An antibody Fv against a gammaproteobacterial integrase

The starting design is an antibody Fv that sits on a mostly helical surface of an integrase from Gammaproteobacteria, touching it with both chains. All structures and binding changes described here are computed predictions of each design's interface, not measurements.

Target sequence, possibly a single domain: MKPLLLEIHRITNGYARKGGKDNRAQQQRRMLAFGEFCIAQGAHSLGQVGGKHVIRYYRSEPMAELSDRTREAHYYALKQLWKLAEKQGCPPKPFTAERRQLPKQNR

Starting design: VH: EVQLVESGAEVVKPGASVKMSCKASGYTFTDHTMHWIKQTPGQGLEWIGAIVPRYDITSYTQKFKVKATLTSDKSSSTAYMQLSSLTSEDSAVYFCARDGDNGDWSLAYWGQGTSVTVSS VL: DIVMTQSPASLTVSLGQRATISCRASKSVYYLKKNFLHWYQQRPGQPPKLLIYLASNLASGVPARFNGSGSGTDFTLNIHPVEEEDAATYYCQHSVRVPLTFGSGTKLEIK

In silico complex, binder last:
């Protein structure tokens, strides 16, 4: 029932299983977490996923509470996902915790 | 060596459920996707669905979405398929199959098949 | 869903000759610079066995007399020279997206 997660897993699993350490497996978990978020946003395939989803993902409640270092680790996972999915360019970079602490401006 | 050993043949009545198993060995169970395939003389090979045991992710062909439930037990390296509300159309051989090493979902390893016969 | 159409449904080939099996997909199986099209051999009473993956790569232990070719929607399995042990049913399968689907099969008989 979640074709986006299977698409992500299929194209990333070769990468995730090489290298002999948990780093790539952790990147894959972050890619799948992003995929779950994209499903909640109505995406069914990687072709429907773009920079808007990434920006919304960084602003989501779980992601906004993470440290800047951890949020950056998600960025590098998504950068690898863009490469493996052959998307153009790079995903948007995350904001810093300093910017997150500013008063909300979107109404 | 990679091996997939399926549970034994089932003879069941219409309306019953059956749960079959696929015990994997010779590789890290959570590193691969397990697929299930139905074979009948009239329909050939039909992909039922797949499970990713590491993340408990499943997907099904629409025809089987209500009919089949895929689960796995990581501690025993065993995948399961339950078929519900059996009819004579469910009489078939059911295979489990593991994907290859390239992420291409070629089905490189197959179990021996579980025969299910639904008879009145 | 992508429909996989195989032809012929059956063929009979003399020992040592060439068998040619066709597989056509209703939509392209080309994705990320690869053709997600695979071939299987199934002998009676046995599970399918992977022969060719990604259109043209021989699976481990498969003899060189098996050859896969094609791209996009049109694919061919060639067996030359045909040997007695090649009597089986052959299936193509795509994996470019879910659901995975198989061709209806081609039964090869050796005379």
């Amino acid at each position: 029932m979640k074709p986006l997660l299977l698409e992500i897993h299929r194209i990333t699993n070769g990468y995730a299983r090489k290298g002999g350490k948990d780093n790539r497996a952790q990147q894959q978990r972050r890619m799948l977490a992003f995929g779950e978020f994209c499903i909640a946003q109505g995406a069914h395939s990687l072709g429907q996923v773009g920079g808007k989803h990434v920006i919304r993902y960084y602003r989501s409640e779980p992601m906004a509470e993470l440290s800047d270092r951890t949020r950056e680790a998600h960025y590098y996972a998504l950068k690898q996902l863009w490469k493996l999915a052959e998307k153009q360019g790079c995903p948007p970079k995350p904001f810093t915790a300093e910017r997150r602490q500013l008063p909300k401006q979107n109404r | 060596e990679v091996q997939l050993v399926e549970s034994g043949a089932e003879v069941v009545k219409p309306g019953a459920s059956v749960k079959m198993s696929c015990k994997a060995s010779g590789y890290t169970f959570t590193d691969h996707t397990m697929h299930w395939i139905k074979q009948t003389p009239g329909q050939g090979l039909e992909w039922i669905g797949a499970i990713v045991p590491r993340y408990d992710i499943t997907s099904y062909t629409q025809k089987f979405k209500v009919k089949a439930t895929l689960t796995s037990d990581k501690s025993s390296s065993t995948a399961y398929m339950q078929l519900s509300s059996l009819t004579s159309e469910d009489s078939a051989v059911y295979f489990c199959a593991r994907d290859g090493d390239n992420g291409d979902w070629s089905l490189a390893y197959w179990g021996q098949g579980t025969s299910v016969t639904v008879s009145s | 869903d992508i429909v996989m159409t195989q032809s012929p449904a059956s063929l009979t080939v003399s020992l040592g000759q060439r068998a040619t099996i066709s597989c056509r997909a209703s939509k392209s199986v080309y994705y990320l610079k690869k053709n997600f099209l695979h071939w299987y051999q199934q002998r009676p009473g046995q599970p399918p066995k992977l022969l060719i993956y990604l259109a043209s790569n021989l699976a481990s232990g498969v003899p060189a007399r098996f050859n896969g070719s094609g791209s996009g929607t049109d694919f061919t399995l060639n067996i030359h020279p045909v040997e007695e042990e090649d009597a089986a049913t052959y299936y193509c399968q795509h994996s470019v997206r879910v659901p995975l689907t198989f061709g209806s099969g081609t039964k090869l008989e050796i005379k």

Binder residues carry the prefix H: for the heavy chain or L: for the light, and unprefixed residues belong to the target. Numbering runs sequentially along each chain, without an antibody scheme.

In CDR-H2, H:Ile57 rests against Leu5, Leu6 and Leu32, while H:Tyr55 lies among His9, Gln28, Arg29 and Leu32. H:Asp31 forms a salt bridge with Arg17. Arg10 meets H:Trp105 and L:Phe36 and hydrogen bonds to the backbones of L:Ser95 and L:Val96. In CDR-L1, L:Tyr31 hydrogen bonds to Glu7, and L:Leu32 covers Ile11, Ala85 and Glu86. Each mutant is compared with the current lead, the best design so far.

If H:Y55D, L:K33R and L:V96A go into the binder, is the predicted complex more or less stable? Far less stable. In the current lead, H:Tyr55 supplies a broad ring and a hydrogen bond to Gln28, L:Lys33 grazes Glu86, and the L:Val96 backbone holds Arg10. The mutant cannot be placed reliably, so its contacts are unknown. Losing the ring is a plausible cause, but the three mutations cannot be separated.

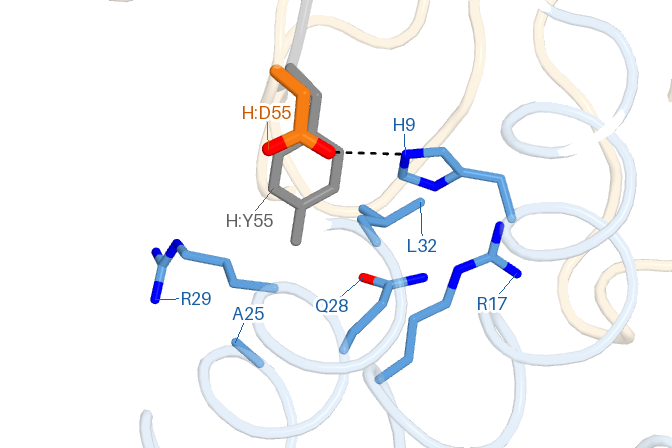
H:Y55D, old side chain gray and new one orange, with target residues including His9, Gln28, Arg29 and Leu32 in blue. In every panel, a dashed line is a polar contact in that particular model; the text follows the consensus of the predictions, so the two can differ.

Is predicted binding worse or better with H:S59V and L:L32F? Much worse. H:Ser59 originally lies against Leu6, and L:Leu32 against Ile11, Ala85 and Glu86. No dependable arrangement emerges for the mutant. Both replacements add bulk, so crowding at either site is possible.

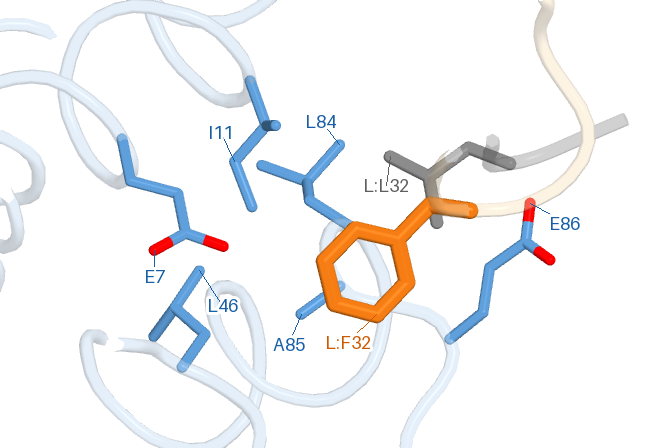
L:L32F with nearby target residues, including Ile11, Ala85 and Glu86.

Good or bad for modelled binding: L:S95E? Bad. The glutamate keeps the backbone hydrogen bond to Arg10 and adds a salt bridge with it. Elsewhere, L:Lys33 settles against Glu86 and L:Val98 leaves Pro3. The new charge pair may not repay the cost of fitting a longer side chain and stripping water from it.

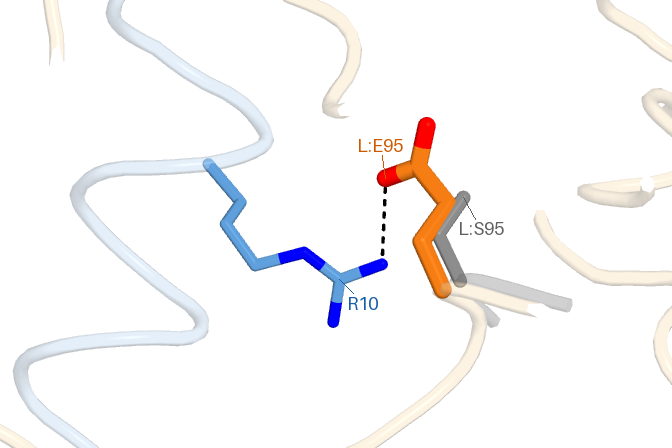
L:S95E beside the target's Arg10.

With H:S59G, is the computed complex more or less stable? More stable, and this mutant becomes the current lead. Serine presses against Leu6, whereas glycine only brushes it, and L:Val98 now reaches that leucine. Removing a small polar side chain may let a more suitable, nonpolar partner move in.

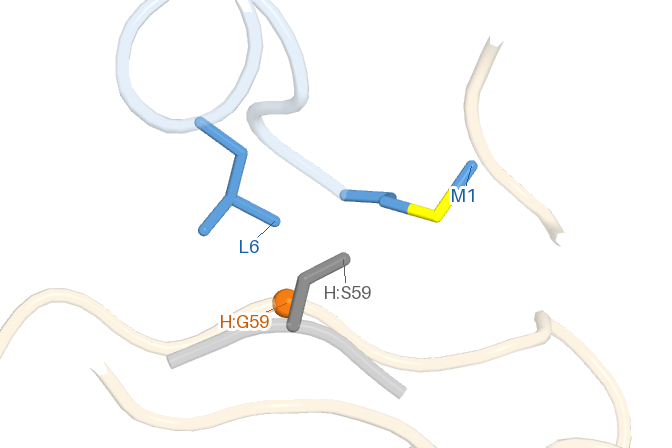
H:S59G with the target's Met1 and Leu6.

Is binding expected to be worse or better with H:Y55D and H:G103D? Worse. H:Asp55 gives up the tyrosine's packing and its hydrogen bond to Gln28, retaining just a faint touch on Leu32. Where H:Gly103 only skims Arg10, H:Asp103 forms a salt bridge with Arg17 and hydrogen bonds to Asn13 and the Gly14 backbone. H:Arg54 also bonds to Asn13, while H:His32 lets go of Arg17. The lost aromatic packing seems to outweigh the polar gains.

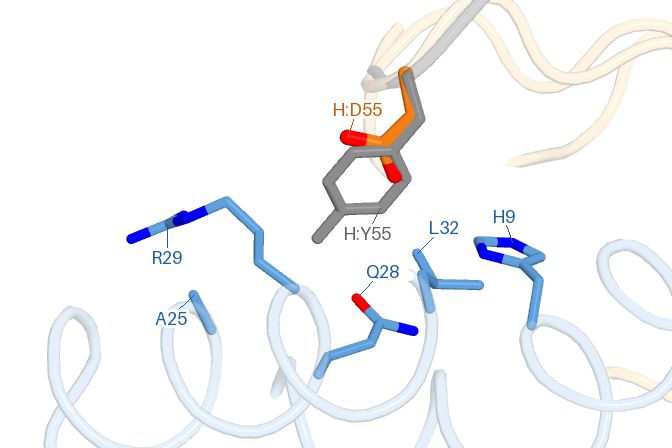
H:Y55D among the target's His9, Ala25, Gln28, Arg29 and Leu32.

Good or bad for predicted binding: H:Y55W with H:G59R? Very bad. The mutant has no trustworthy placement on the target. Tryptophan is larger than tyrosine and lacks its hydroxyl, so it may fit poorly by His9 and Gln28. Arginine puts a long, charged chain where glycine leaves room beside Leu6. Either could be responsible.

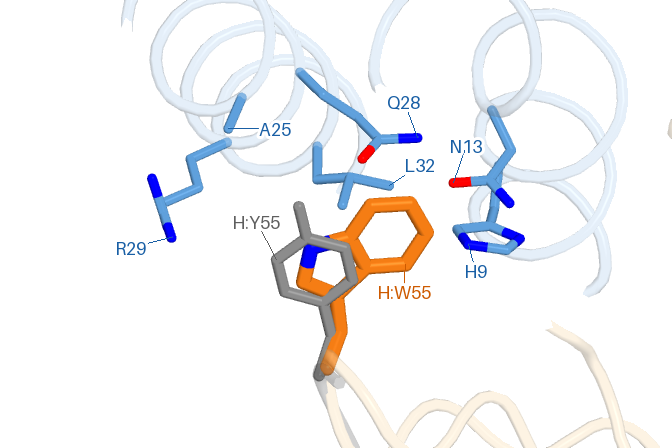
H:Y55W, with the mutant laid onto the earlier design's pose, near the target's His9, Gln28, Arg29 and Leu32.

If the binder takes H:T58G and L:Y31V, is the modelled complex more or less stable? Much less stable. H:Thr58 hardly reaches Leu6, and its replacement gains a backbone hydrogen bond with Lys2. L:Val31, however, loses the tyrosine's bond to Glu7 and finds no lasting partner. H:Ile57 also leaves Leu6, and L:Leu32 leaves Ile11, which suggests that nonpolar packing loosens beside both mutations.

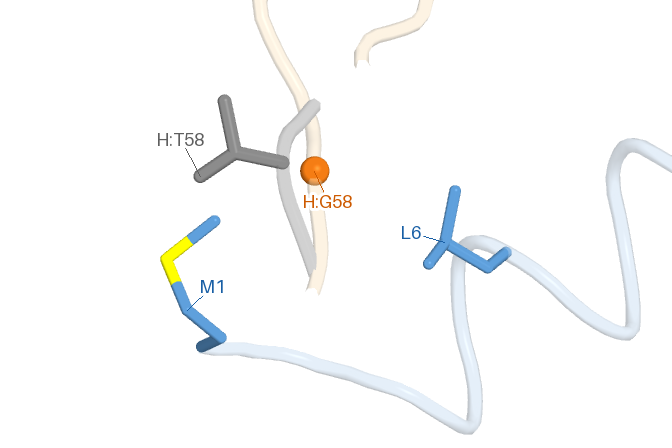
H:T58G with the target's Met1 and Leu6.

Is computed binding worse or better with H:D101H, L:Y31F and L:S95E? Far worse. H:His101 loses the backbone hydrogen bond that the aspartate makes to Arg17. L:Phe31, lacking a hydroxyl, trades the Glu7 bond for contact with Ala85 and Glu86, and L:Leu32 reaches Leu84. L:Glu95 again pairs with Arg10. That mutation is unfavorable alone in the starting design, and the lost hydrogen bonds probably add to the cost.

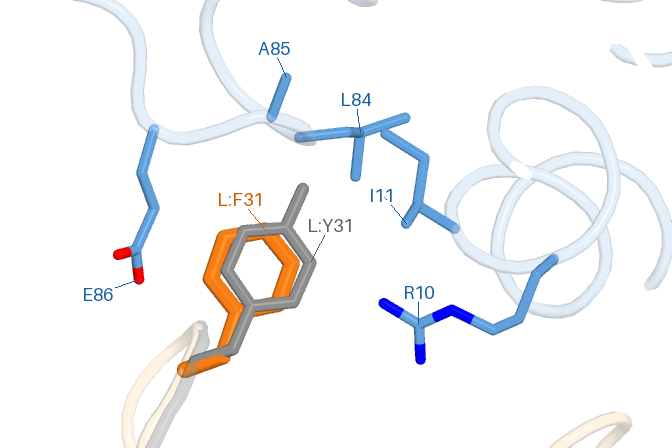
L:Y31F, with the old binder laid onto the new pose, near the target's Arg10, Ile11, Ala85 and Glu86.

Are H:I57H, L:L32G and L:V98I good or bad for predicted binding? Bad. H:His57 keeps Leu5 and hydrogen bonds to His9, but drops Leu6 and Leu32. L:Gly32 offers a backbone bond to Glu86 in place of the leucine's packing, and L:Ile98 keeps Leu6 but not Pro3. Contacts around Arg17 rearrange, and H:Tyr55 loses its bond to Gln28. The new polar contacts apparently do not replace the nonpolar ones.

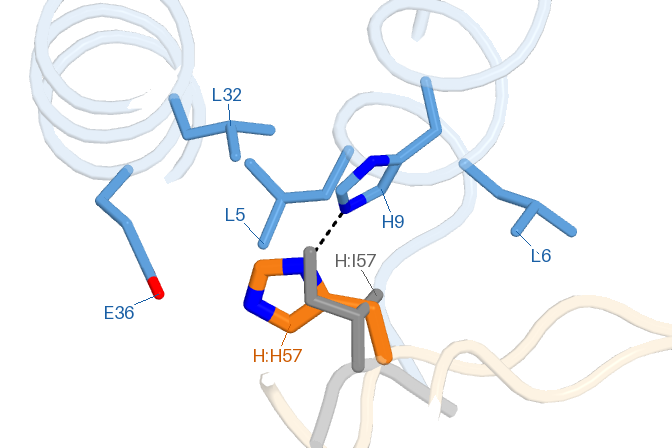
H:I57H with the target's Leu5, Leu6, His9, Leu32 and Glu36.

With H:D31N, L:Y31G and L:S95K, is the complex expected to be more or less stable? Far less stable. H:Asn31, in CDR-H1, keeps the backbone bond to Asn13 and still rests against Arg17. L:Gly31 loses the Glu7 bond, and L:Lys95 loses the backbone bond to Arg10. The light chain is the likelier source of trouble, with a ring removed and a positive charge introduced near an arginine.

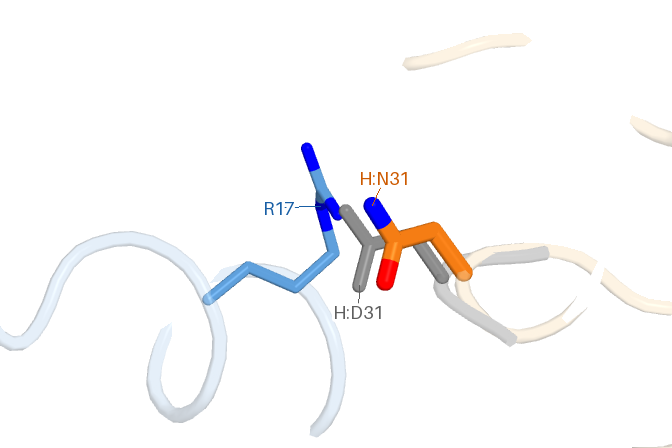
H:D31N beside the target's Arg17.

Is predicted binding worse or better with H:D101N and L:F36L? Better, and both mutations join H:S59G in the current lead. H:Asn101 loses the backbone bond to Arg17, while H:Asp31 gains a salt bridge there. L:Leu36 only grazes Arg10, as the phenylalanine does by this stage. The contacts do not clearly explain the gain, since H:His32 also releases Arg17 and the like-charged H:Arg54 moves close to it.

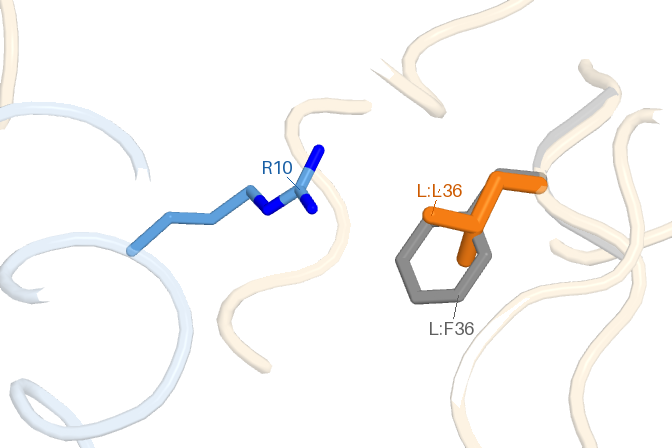
L:F36L beside the target's Arg10.

Good or bad for modelled binding: H:I57Q? Very bad. Isoleucine nestles against Leu5, Leu6 and Leu32, but glutamine makes only glancing contact with Leu5, His9 and Leu32. The H:Asp31 salt bridge also goes, although backbone bonds to Arg17 appear. This single mutation is good evidence that the leucine patch prefers a nonpolar partner to an amide.

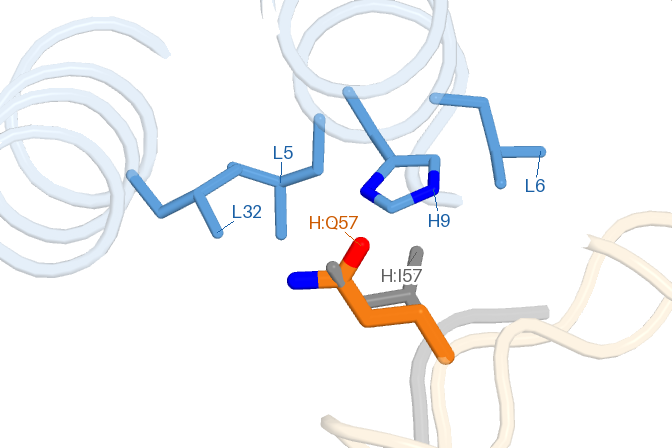
H:I57Q with the target's Leu5, Leu6, His9 and Leu32.

If H:G103D, H:L107M and L:N35H go in, is the computed complex more or less stable? About equally stable, so the current lead stays. In CDR-H3, H:Asp103 replaces glycine's faint touch on Arg10 with hydrogen bonds to Asn13 and the Gly14 backbone and a salt bridge to Arg17. The other two positions have no consistent partner before or after. H:Asp31 loses its own salt bridge and L:Tyr31 leaves Arg10, so gains and losses may cancel.

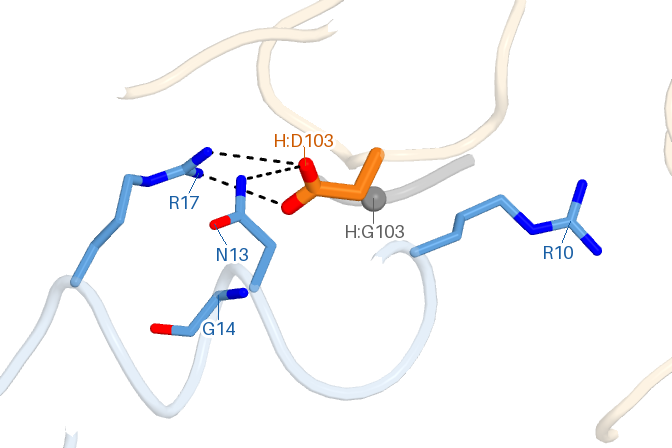
H:G103D with the target's Arg10, Asn13, Gly14 and Arg17.

Is binding expected to be worse or better with H:N101D? Neither; it is about unchanged, and the current lead keeps asparagine. Neither residue holds the target steadily here, though L:Val96 loses its backbone bond to Arg10. Since restoring the aspartate matters so little, the earlier gain from H:D101N and L:F36L probably comes from the light-chain mutation.

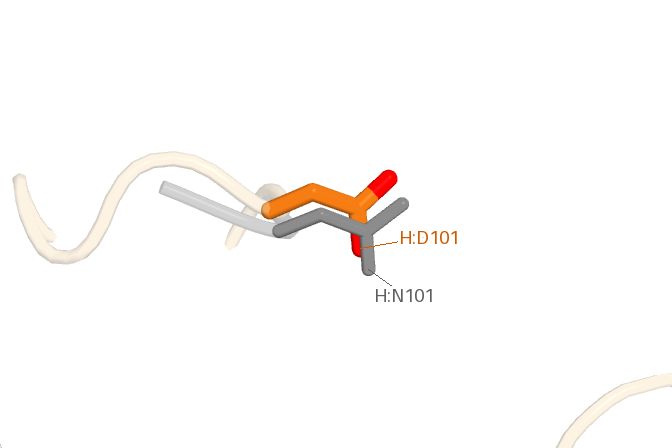
H:N101D, with no target residue close enough to be drawn.

Good or bad for predicted binding: H:H32L, H:G103D and H:L107M? Good, and all three enter the current lead. Unlike glycine, H:Asp103 lies firmly against Arg10 and Asn13, hydrogen bonds to Asn13 and pairs with Arg17. H:Leu32 brushes Asn13 and Arg17, where histidine makes no lasting contact, and H:Met107 remains without a partner. H:Trp105 reaches Glu7, and H:Arg54 withdraws from Arg17, which may ease repulsion. The two CDR-H3 mutations bring no gain alongside L:N35H, so adding H:H32L or omitting L:N35H seems to matter.

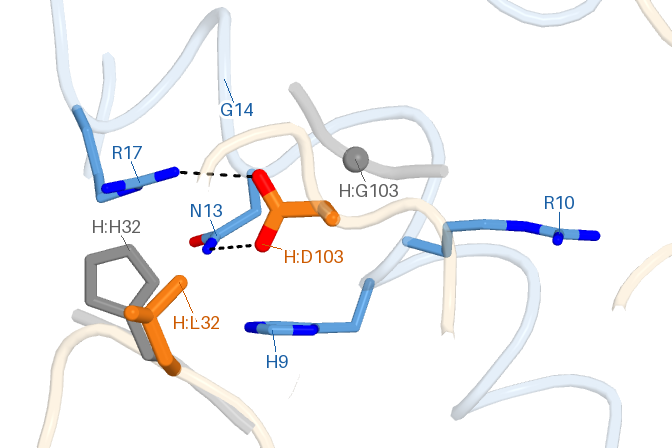
H:G103D and H:H32L with the target's His9, Arg10, Asn13, Gly14 and Arg17.

If the binder takes H:G59Y, H:D104H and L:S95R, is the modelled complex more or less stable? Far less stable. In the current lead, H:Gly59 skims Leu6, H:Asp104 skims Arg10, and the L:Ser95 backbone bonds to that arginine. The mutant's placement is too uncertain to give contacts. Crowding near Leu6 and a more positive surface facing Arg10 are both plausible causes.

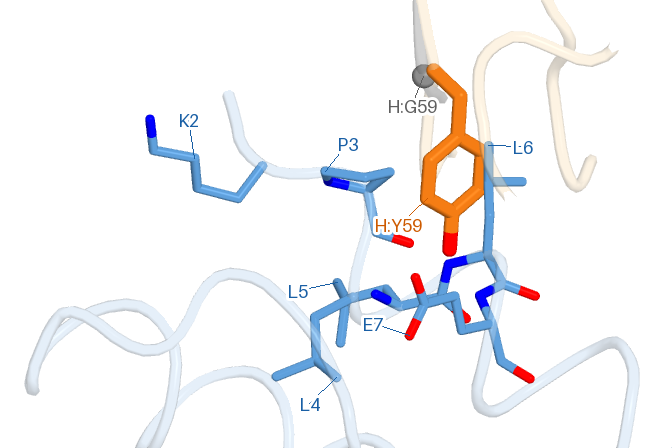
H:G59Y, with the mutant laid onto the earlier design's pose, beside target residues Lys2 through Glu7.

Is computed binding worse or better with H:D31E, H:I57S and H:G59L? Much worse. H:Glu31 preserves the contacts with Asn13 and Arg17. H:Ser57 abandons the leucine patch and only grazes Met1, while H:Leu59 lies against Met1 and H:Thr58 bonds to its backbone. H:Tyr55 also leaves His9. A smaller, polar side chain and a bulkier neighbor appear to pull CDR-H2 out of place.

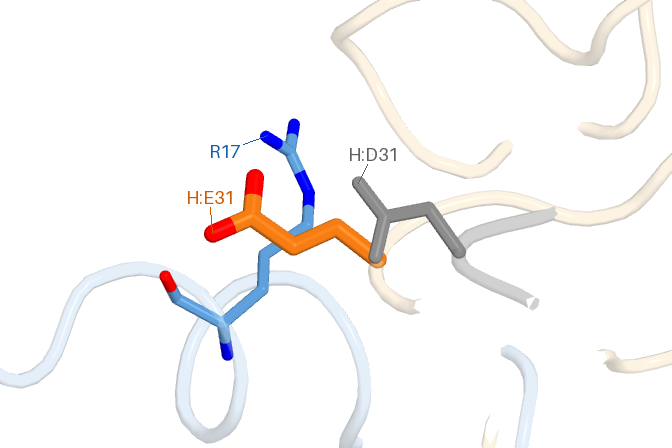
H:D31E beside the target's Arg17.

The best design overall carries H:H32L, H:S59G, H:D101N, H:G103D, H:L107M and L:F36L. It is predicted to bind far better than the starting design, and its interface is modelled with confidence.

Final design: VH: EVQLVESGAEVVKPGASVKMSCKASGYTFTDLTMHWIKQTPGQGLEWIGAIVPRYDITGYTQKFKVKATLTSDKSSSTAYMQLSSLTSEDSAVYFCARDGNNDDWSMAYWGQGTSVTVSS VL: DIVMTQSPASLTVSLGQRATISCRASKSVYYLKKNLLHWYQQRPGQPPKLLIYLASNLASGVPARFNGSGSGTDFTLNIHPVEEEDAATYYCQHSVRVPLTFGSGTKLEIK

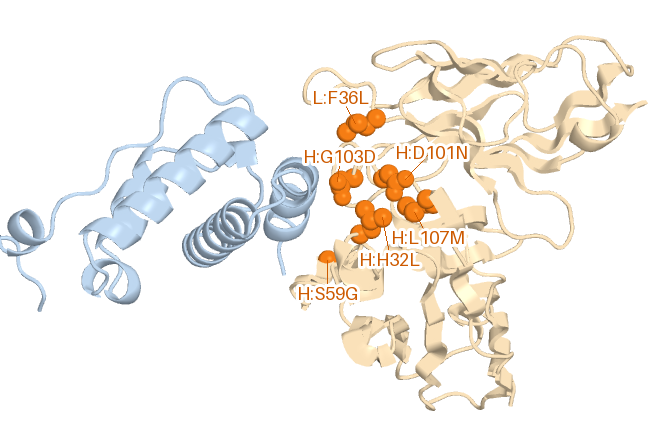
The whole final complex, target pale blue and binder pale orange, with side chains that differ from the start as orange spheres.

Against this target, the predictions favor nonpolar packing supported by well-placed polar contacts. H:Ile57 gives Leu5, Leu6 and Leu32 a branched, nonpolar partner, and H:Tyr55 adds a ring across His9, Arg29 and Leu32 with a hydrogen bond to Gln28. Glycine fares best at heavy-chain position 59, and L:Leu32 covers Ile11, Ala85 and Glu86. Arg10 is held by the rings of H:Trp105 and L:Tyr31 and the backbones of L:Ser95 and L:Val96, with leucine apparently preferable to phenylalanine at light-chain position 36. Asn13 and Arg17 are met by H:Asp31 and H:Asp103, though the latter accompanies a gain in only one combination.

The predictions argue against polar replacements for H:Ile57, added bulk at H:Gly59 and long, charged side chains at L:Ser95. Every mutant that replaces H:Tyr55, L:Tyr31 or L:Leu32 also falls behind, although always with other mutations present. An extra salt bridge or hydrogen bond does not ensure better predicted binding, especially when nonpolar packing is given up for it.